# Interface edits in an antibody Fv against a Bradyrhizobium DUF4242 domain-containing protein

Target sequence: MPRFMIERNFAERLEMTKEGADRVNRINDEEGVRWLLTFLSADKRKTYCLYEAESAEAIRNAARRNDIPADVIIQVDEIRPAMFA

Starting Fv: VH: EVQLQQSGTVLARPGASVKMSCEASGYTFDGLVIHWLKKRPGQGLEWIGTINSFFGYRSYNQRFKGKAKLTAVTSTSTAYMELSSLTNEDSAVYYCTRREYGKGGKGMESYWGQGTTLTVSS VL: DIQMTQTTSSLSASLGDRVTISCRASQDIDNDLTWYQQKPDGTVKLLIYYSNKLQSGVPSRFSGSGSGTDYSLTISNLEQEDVANYFCQQYYDYTPTFGGGTKLEIK

The two are predicted to dock like this:
């Protein structure tokens, strides 16, 4: 299944709650999107989220339902040093 | 059914501040995402800002930064907008709205409050 | 901000006519365009979402089209109940902005 990196920028420090995360997971499940991990910047104003989905459109649908901006959506592949051993 | 109930008409003097409310009711809110709009006679709707209480996220139209302050109280499902340093240009009807999208991009609901009229006069 | 422009502020037509209302965005909004009807009593009704998808309960004589920056609402077989203000909205950047509206009258 394709993987996507989503960049998000926030004007204020992000404050994620358990209720917010539960809502994200519920909506993502309904849209066929899996949230794998997020890197949060040290100032808490930028996220890089890794998702699995059939398409970028599924990610946009989930983002709209969650009311979270999806500033940039880029399809990505993983490259690890071990792949070249 | 989702309903947005806004606070009543406000009369204010120049330089004052006002705080108006938008209470959401209906089936299951875990938090609030509310858009605030300004409507003056003879003009189109102007977006003021958005509050997403799920993530502590606020976004403002540049023209309203410093003018408007958005807050929310999740336990009462109520969003608030405070307008400061009022001038005659702030006289308008203010709406709160919420959008909800259906699964798979199918369907979209748009809920509107009844509007709060603000009149600023000396 | 993404600016939404409706150049026609009012439109007069006859019962049974077909009219088209235009809306232009200042940048590509990837079909994230909604059409609303506001009746004279102030109530707002969603007609079309995602540029061309008809909302449940809205008569099929309403249709939407367009892409990129240019969008249109078409109303066929005009009826008296269609007297209203029609405005577009984008949500592509999660910051809703609106066209100035087009008031439709039946002559």
């Amino acid at each position: 299944m394709p993987r996507f990196m989503i960049e998000r920028n926030f004007a204020e420090r992000l404050e994620m709650t358990k209720e917010g995360a539960d809502r994200v997971n519920r909506i993502n499940d309904e849209e066929g999107v899996r949230w794998l991990l997020t890197f949060l910047s040290a100032d808490k104003r930028k996220t890089y989220c890794l998702y699995e989905a059939e398409s970028a459109e599924a990610i946009r649908n989930a983002a709209r339902r969650n009311d979270i901006p999806a500033d940039v959506i880029i399809q990505v592949d993983e490259i690890r040093p071990a792949m070249f051993a | 059914e989702v309903q947005l109930q806004q606070s009543g008409t406000v009369l204010a003097r120049p330089g004052a501040s006002v705080k108006m409310s938008c209470e959401a009711s209906g089936y299951t809110f875990d938090g609030l995402v509310i858009h605030w709009l300004k409507k003056r006679p003879g003009q189109g709707l102007e977006w003021i800002g958005t509050i997403n209480s799920f993530f502590g996220y606020r976004s403002y139209n540049q023209r309203f930064k410093g003018k408007a302050k958005l807050t929310a109280v999740t336990s009462t499902s109520t969003a608030y907008m405070e307008l400061s340093s009022l001038t005659n240009e702030d006289s308008a009807v203010y709406y709160c709205t919420r959008r909800e999208y259906g699964k798979g991009g199918k369907g979209m609901e748009s809920y509107w409050g009844q509007g709060t009229t603000l009149t600023v006069s000396s | 901000d993404i600016q939404m422009t409706q150049t026609t502020s009012s439109l007069s037509a006859s019962l049974g006519d077909r009219v088209t209302i235009s809306c232009r965005a200042s940048q590509d909004i990837d079909n994230d365009l909604t059409w609303y009807q506001q009746k004279p009593d102030g109530t707002v009704k969603l007609l079309i979402y995602y540029s061309n998808k008809l909302q449940s309960g809205v008569p099929s004589r309403f249709s939407g089209s367009g892409s990129g920056t240019d969008y249109s609402l078409t109303i066929s077989n005009l009826e008296q109940e269609d007297v209203a203000n029609y405005f577009c909205q984008q949500y592509y950047d999660y910051t809703p902005t609106f066209g100035g509206g087009t008031k439709l009258e039946i002559k």

The site on the DUF4242 protein combines helical residues, including Arg23, Glu30, Glu31, Arg64 and Arg65, with loops spanning Phe10 to Thr17 and Asp67 to Ala70. In the starting design, CDR-H2 reaches both loops, CDR-H3 meets the charged helical surface, and the light chain lies against target Arg64 and Asp67 to Pro69.

All structures and outcomes described here are computed predictions, not laboratory measurements. Numbering is sequential along each chain. Each mutant is built from, and compared with, the best design so far, called the incumbent.

## CDR-H2 and the contacts around target Asp67

The mutant carrying heavy-chain N52D and R98N ranks worse than the starting design. In CDR-H2, Asp52 trades a hydrogen bond to the target Asp67 backbone for a salt bridge with target Arg23. In CDR-H3, Asn98 removes a positive charge near that arginine but has no stable contact itself. The lost hydrogen bond may outweigh the improved charge pairing, although the edits are not separated.

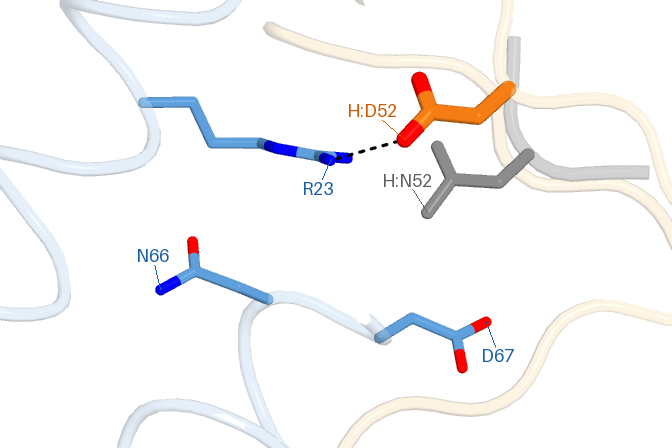
Heavy-chain N52D near target Arg23, Asn66 and Asp67, with the old side chain in gray, the new one in orange and target residues in blue. Only one of the repeated predictions is pictured each time, with dashes for its possible hydrogen bonds; the discussion ignores those that don't recur across predictions.

Heavy-chain F54N is predicted to be neutral. Phe54 rests against target Gly20 and Arg23, whereas the smaller asparagine reaches only Gly20. The aromatic ring therefore appears dispensable, and the starting design remains the incumbent.

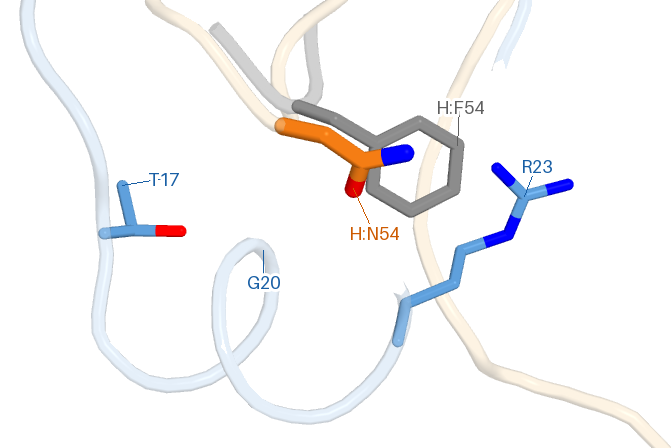
Heavy-chain F54N beside target Thr17, Gly20 and Arg23.

Heavy-chain G56D with Y57W leaves the ranking about level and is not retained. Asp56, like the glycine, only grazes target Arg13 and Glu15, while Trp57 lies against target Phe10 as the tyrosine does. The larger ring finds no new partner.

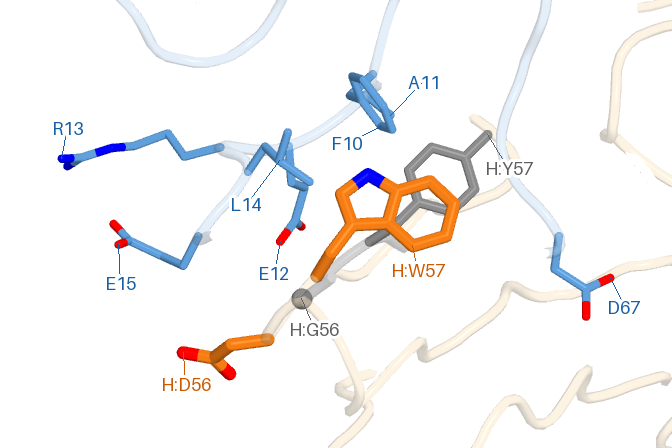
Heavy-chain G56D and Y57W along the target loop from Phe10 to Glu15.

Combining heavy-chain K103M with light-chain Y91V is also predicted to be neutral. Met103 in CDR-H3 preserves the lysine's packing against target Glu30. Val91 in CDR-L3 gives up the tyrosine's hydrogen bond to target Asp67, a loss that seems tolerable in this setting. Neither edit is kept.

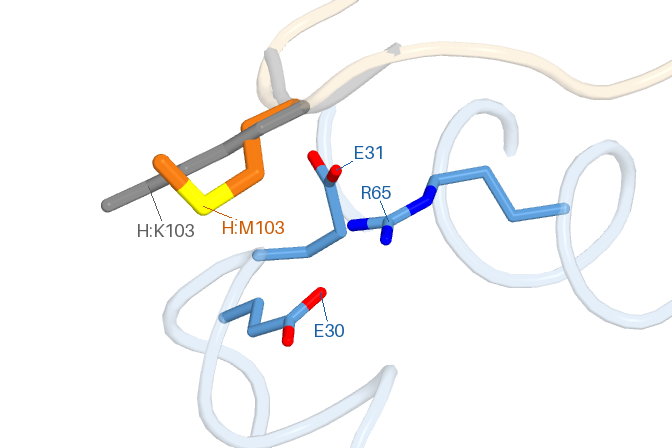
Heavy-chain K103M with target Glu30, Glu31 and Arg65.

Heavy-chain F55V with Y57H ranks better and becomes the incumbent. Phe55 contacts target Met16, Val24 and Ile68 and makes a backbone hydrogen bond with Glu15; Val55 instead settles among Leu14, Met16 and Ile68. His57 stays against target Phe10 and adds a hydrogen bond to the Ala11 backbone. Elsewhere, heavy-chain Asn52 gains a bond to the target Asn66 backbone, and light-chain Tyr94 extends its packing to target Ala63 and Ala70. The smaller side chains may let the Fv seat more closely, but neither edit can be credited alone.

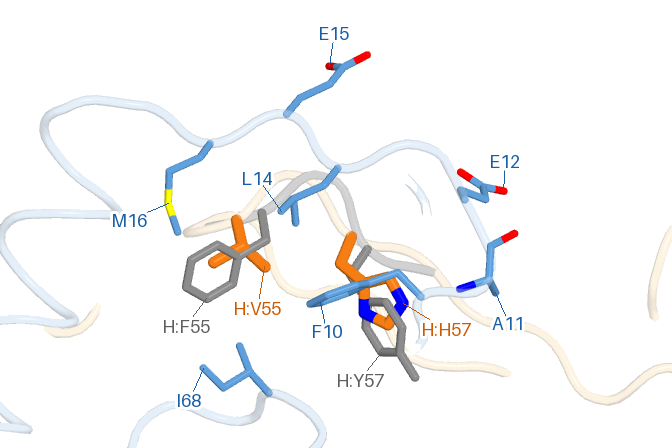
Heavy-chain F55V and Y57H among target Phe10, Ala11, Leu14, Met16 and Ile68.

## CDR-H3 and the charged helical surface

Predicted binding is essentially unchanged by heavy-chain N52K with Y101E. Lys52 keeps the bond to the target Asp67 backbone but not that to Asn66. Glu101 retains the tyrosine's contacts with target Arg64 and Arg65 and adds a salt bridge to Arg64. That gain may be offset, since light-chain Asp32 loses its salt bridge to the same arginine and heavy-chain Arg58 loses its bridge to target Glu12. The incumbent stands.

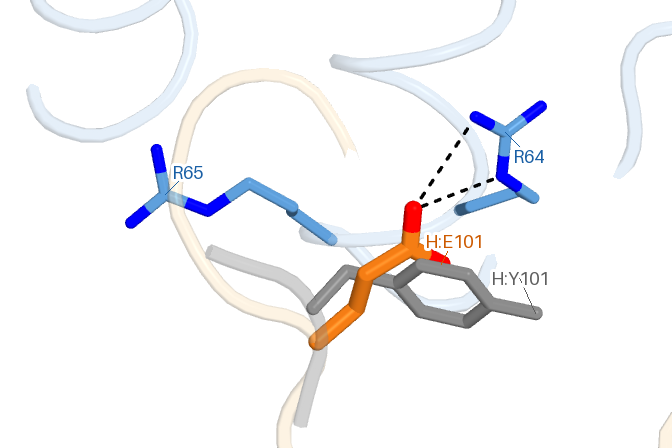
Heavy-chain Y101E beside target Arg64 and Arg65.

The mutant pairing heavy-chain Y101H with light-chain D32F ranks about the same and is set aside. His101 lies against target Arg64 and Arg65 and preserves the backbone hydrogen bond to Arg65. Phe32 in CDR-L1 replaces the salt bridge to Arg64 with packing. Target Asp67 switches hydrogen-bond partners from light-chain Tyr91 to heavy-chain His35, suggesting a roughly even exchange overall.

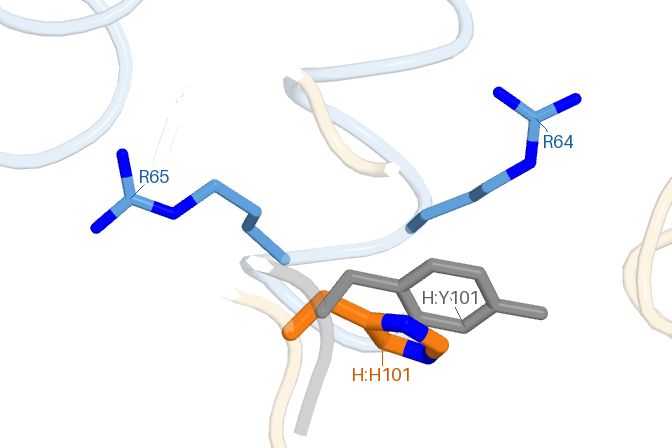
Heavy-chain Y101H beside target Arg64 and Arg65.

Heavy-chain R58M with K103E is predicted to be deleterious. Met58 in CDR-H2 loses the arginine's salt bridge and packing with target Glu12. Glu103 replaces a loosely engaged lysine and brings a negative charge close to target Glu30. Both edits reduce charge complementarity, so either could account for the decline.

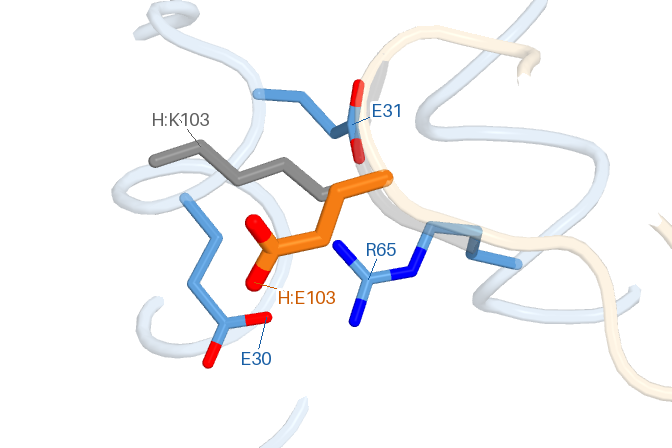
Heavy-chain K103E with target Glu30, Glu31 and Arg65.

Heavy-chain G104H is neutral in the calculation and is not carried forward. The histidine keeps the glycine's backbone hydrogen bond to target Glu31 and adds side-chain hydrogen bonding and packing with that residue. There is evidently room for a side chain, but the extra contacts bring no predicted gain.

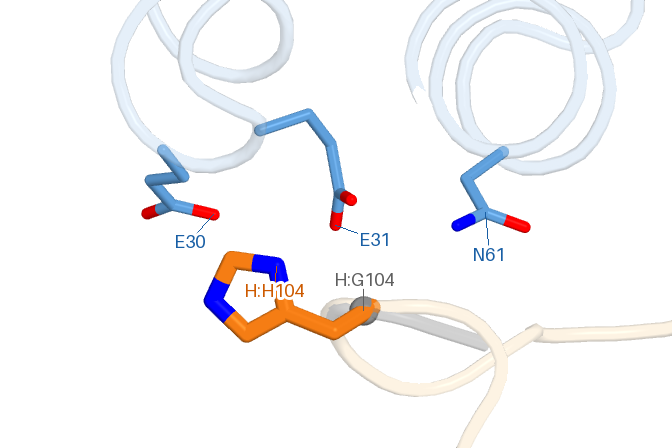
Heavy-chain G104H near target Glu30, Glu31 and Asn61.

## The light chain and CDR-H3 around target Arg64

Heavy-chain H57A with light-chain Y94W ranks level with the incumbent, which stays in place. Ala57 loses the hydrogen bond to target Ala11 but still touches Phe10, and neighboring heavy-chain Gly56 gains a backbone bond with target Glu15. Trp94 in CDR-L3 covers the same target surface as the tyrosine: Ala63, Arg64 and Ile68 to Ala70.

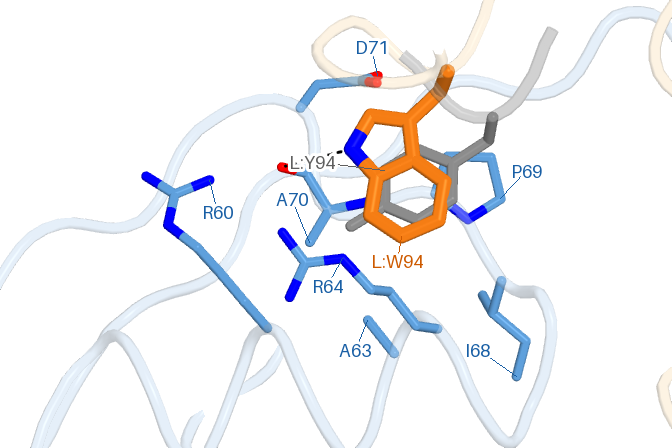
Light-chain Y94W with target Ala63, Arg64, Ile68, Pro69 and Ala70.

For heavy-chain Y101W with G104E, predicted binding is weaker. Trp101 rests on target Arg65 but loses the backbone hydrogen bond there and the packing against Arg64. Glu104 loses the backbone bond to target Glu31 and finds no lasting partner. Because histidine is tolerated at 104, charge repulsion is a likelier problem there than size, although the tryptophan may also contribute.

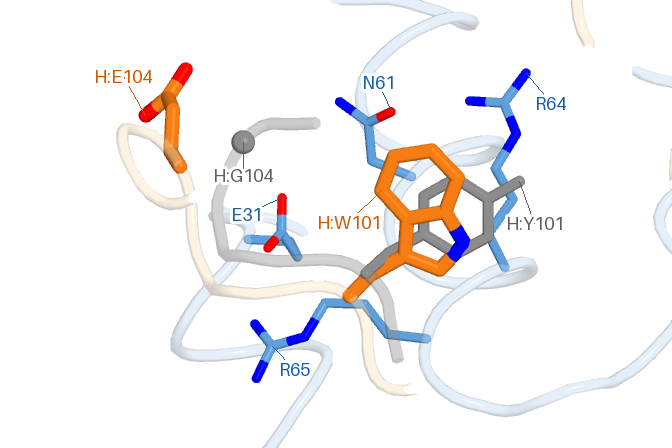
Heavy-chain Y101W and G104E near target Glu31, Asn61, Arg64 and Arg65.

Light-chain Y50Q with Y91V is disfavored by the calculation. Gln50 in CDR-L2 loses a glancing contact with target Arg64, Val91 again forfeits the hydrogen bond to target Asp67, and light-chain Tyr94 withdraws from target Ala63 and Ala70. Since Y91V is part of an earlier neutral mutant, the cost may come from Y50Q, from removing both tyrosines, or from the changed background.

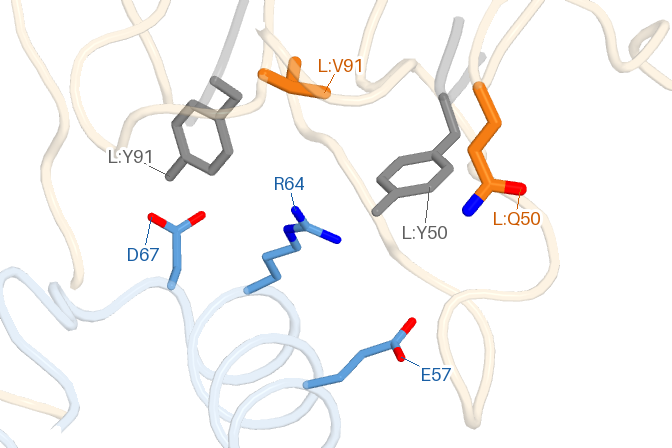
Light-chain Y50Q and Y91V with target Glu57, Arg64 and Asp67.

Heavy-chain G105R is predicted to be beneficial and joins the incumbent. Gly105 in CDR-H3 only brushes target Glu31 and Asn61, whereas Arg105 sits close to target Arg64, a like-charge pairing that would ordinarily be unfavorable. The gain belongs to this single edit, but the contacts do not explain it.

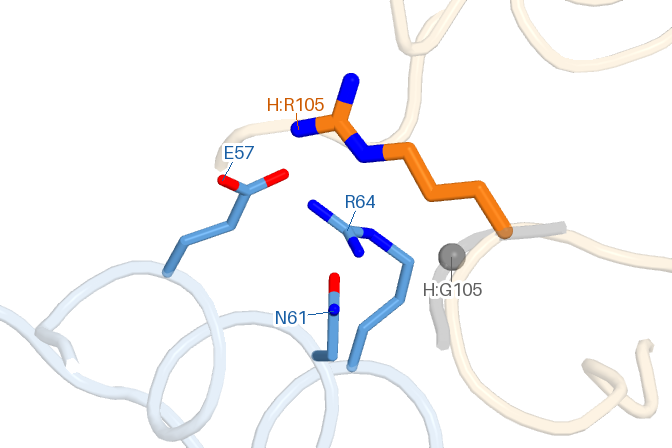
Heavy-chain G105R near target Glu57, Asn61 and Arg64.

The mutant with heavy-chain H57A and Y101H ranks better, and both edits are carried forward. In the Arg105 background, His57 already lacks its bond to target Ala11, so alanine preserves what remains, the contact with Phe10. His101 matches the tyrosine's packing against target Arg64 and Arg65 and its backbone bond to Arg65. These unchanged contacts leave the gain unexplained. Each edit appears earlier in a neutral mutant, suggesting that their value depends on context.

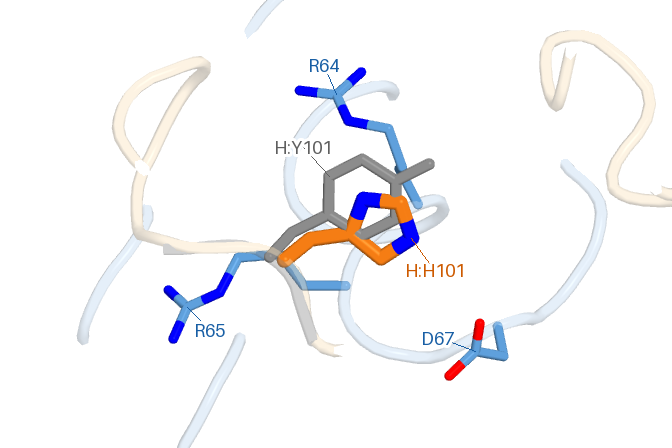
Heavy-chain Y101H with target Arg64, Arg65 and Asp67.

## CDR-H1 and target Arg23

Heavy-chain G31D with light-chain Y92F ranks far worse. Gly31 has no stable target contact, while Asp31 packs and forms a salt bridge with target Arg23. Light-chain position 92 makes no lasting contact with either side chain. Heavy-chain Phe54 loses its contact with target Gly20, but this hardly explains so large a decline. Replacing glycine may restrict the conformation of CDR-H1, though an effect of Y92F cannot be excluded.

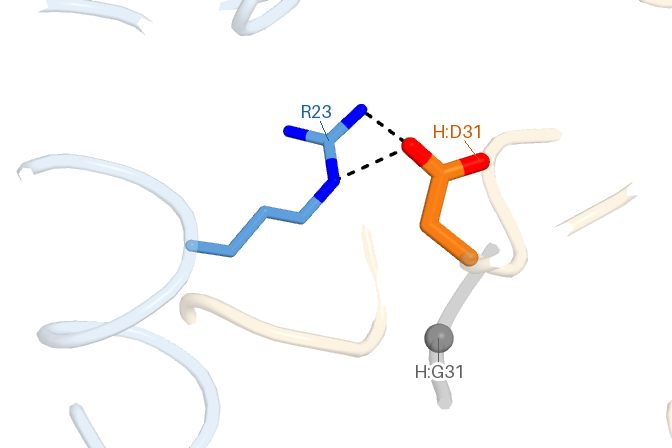
Heavy-chain G31D beside target Arg23, with the old binder superimposed on the new pose.

## The interface as a whole

The best design carries heavy-chain F55V, Y57A, Y101H and G105R with an unchanged light chain. It ranks far better than the starting design, and its interface is predicted with moderate confidence.

Final Fv: VH: EVQLQQSGTVLARPGASVKMSCEASGYTFDGLVIHWLKKRPGQGLEWIGTINSFVGARSYNQRFKGKAKLTAVTSTSTAYMELSSLTNEDSAVYYCTRREHGKGRKGMESYWGQGTTLTVSS VL: DIQMTQTTSSLSASLGDRVTISCRASQDIDNDLTWYQQKPDGTVKLLIYYSNKLQSGVPSRFSGSGSGTDYSLTISNLEQEDVANYFCQQYYDYTPTFGGGTKLEIK

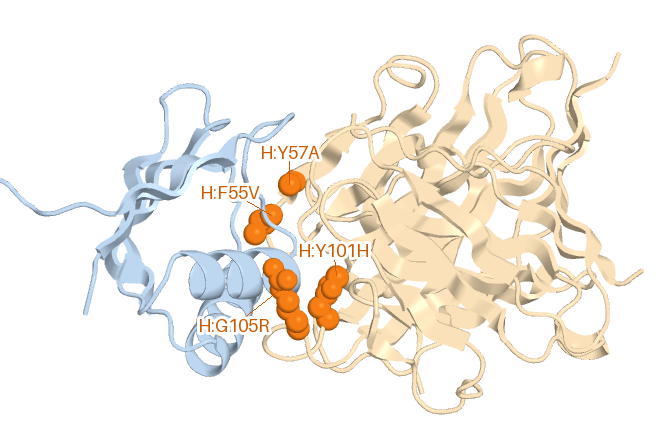
The final complex, with the target in pale blue, the binder in pale orange and side chains that differ from the start as orange spheres.

In CDR-H2, the predictions favor a compact hydrophobic residue at heavy-chain 55 against target Leu14, Met16 and Ile68, with the adjacent backbone bonded to Glu15. Alanine suffices at heavy-chain 57 against target Phe10. Heavy-chain Asn52 and Arg58 are worth retaining as a hydrogen-bond donor to the target Asp67 backbone and a positive partner for target Glu12.

In CDR-H3, they favor histidine at 101 against target Arg64 and Arg65, a residue at 104 that keeps the backbone bond to target Glu31, and arginine at 105, for reasons that remain unclear. Light-chain tyrosines 50, 91 and 94 complete the interface around target Arg64 and Asp67 to Pro69, with tryptophan tolerated at 94.

The predictions argue against removing light-chain Tyr50 and Tyr91 together, and against the mutants with acidic residues at heavy-chain 31, 52, 103 or 104, although each of those also carries a second edit. A new salt bridge is no assurance of improvement here: both mutants that form one with target Arg23 rank worse.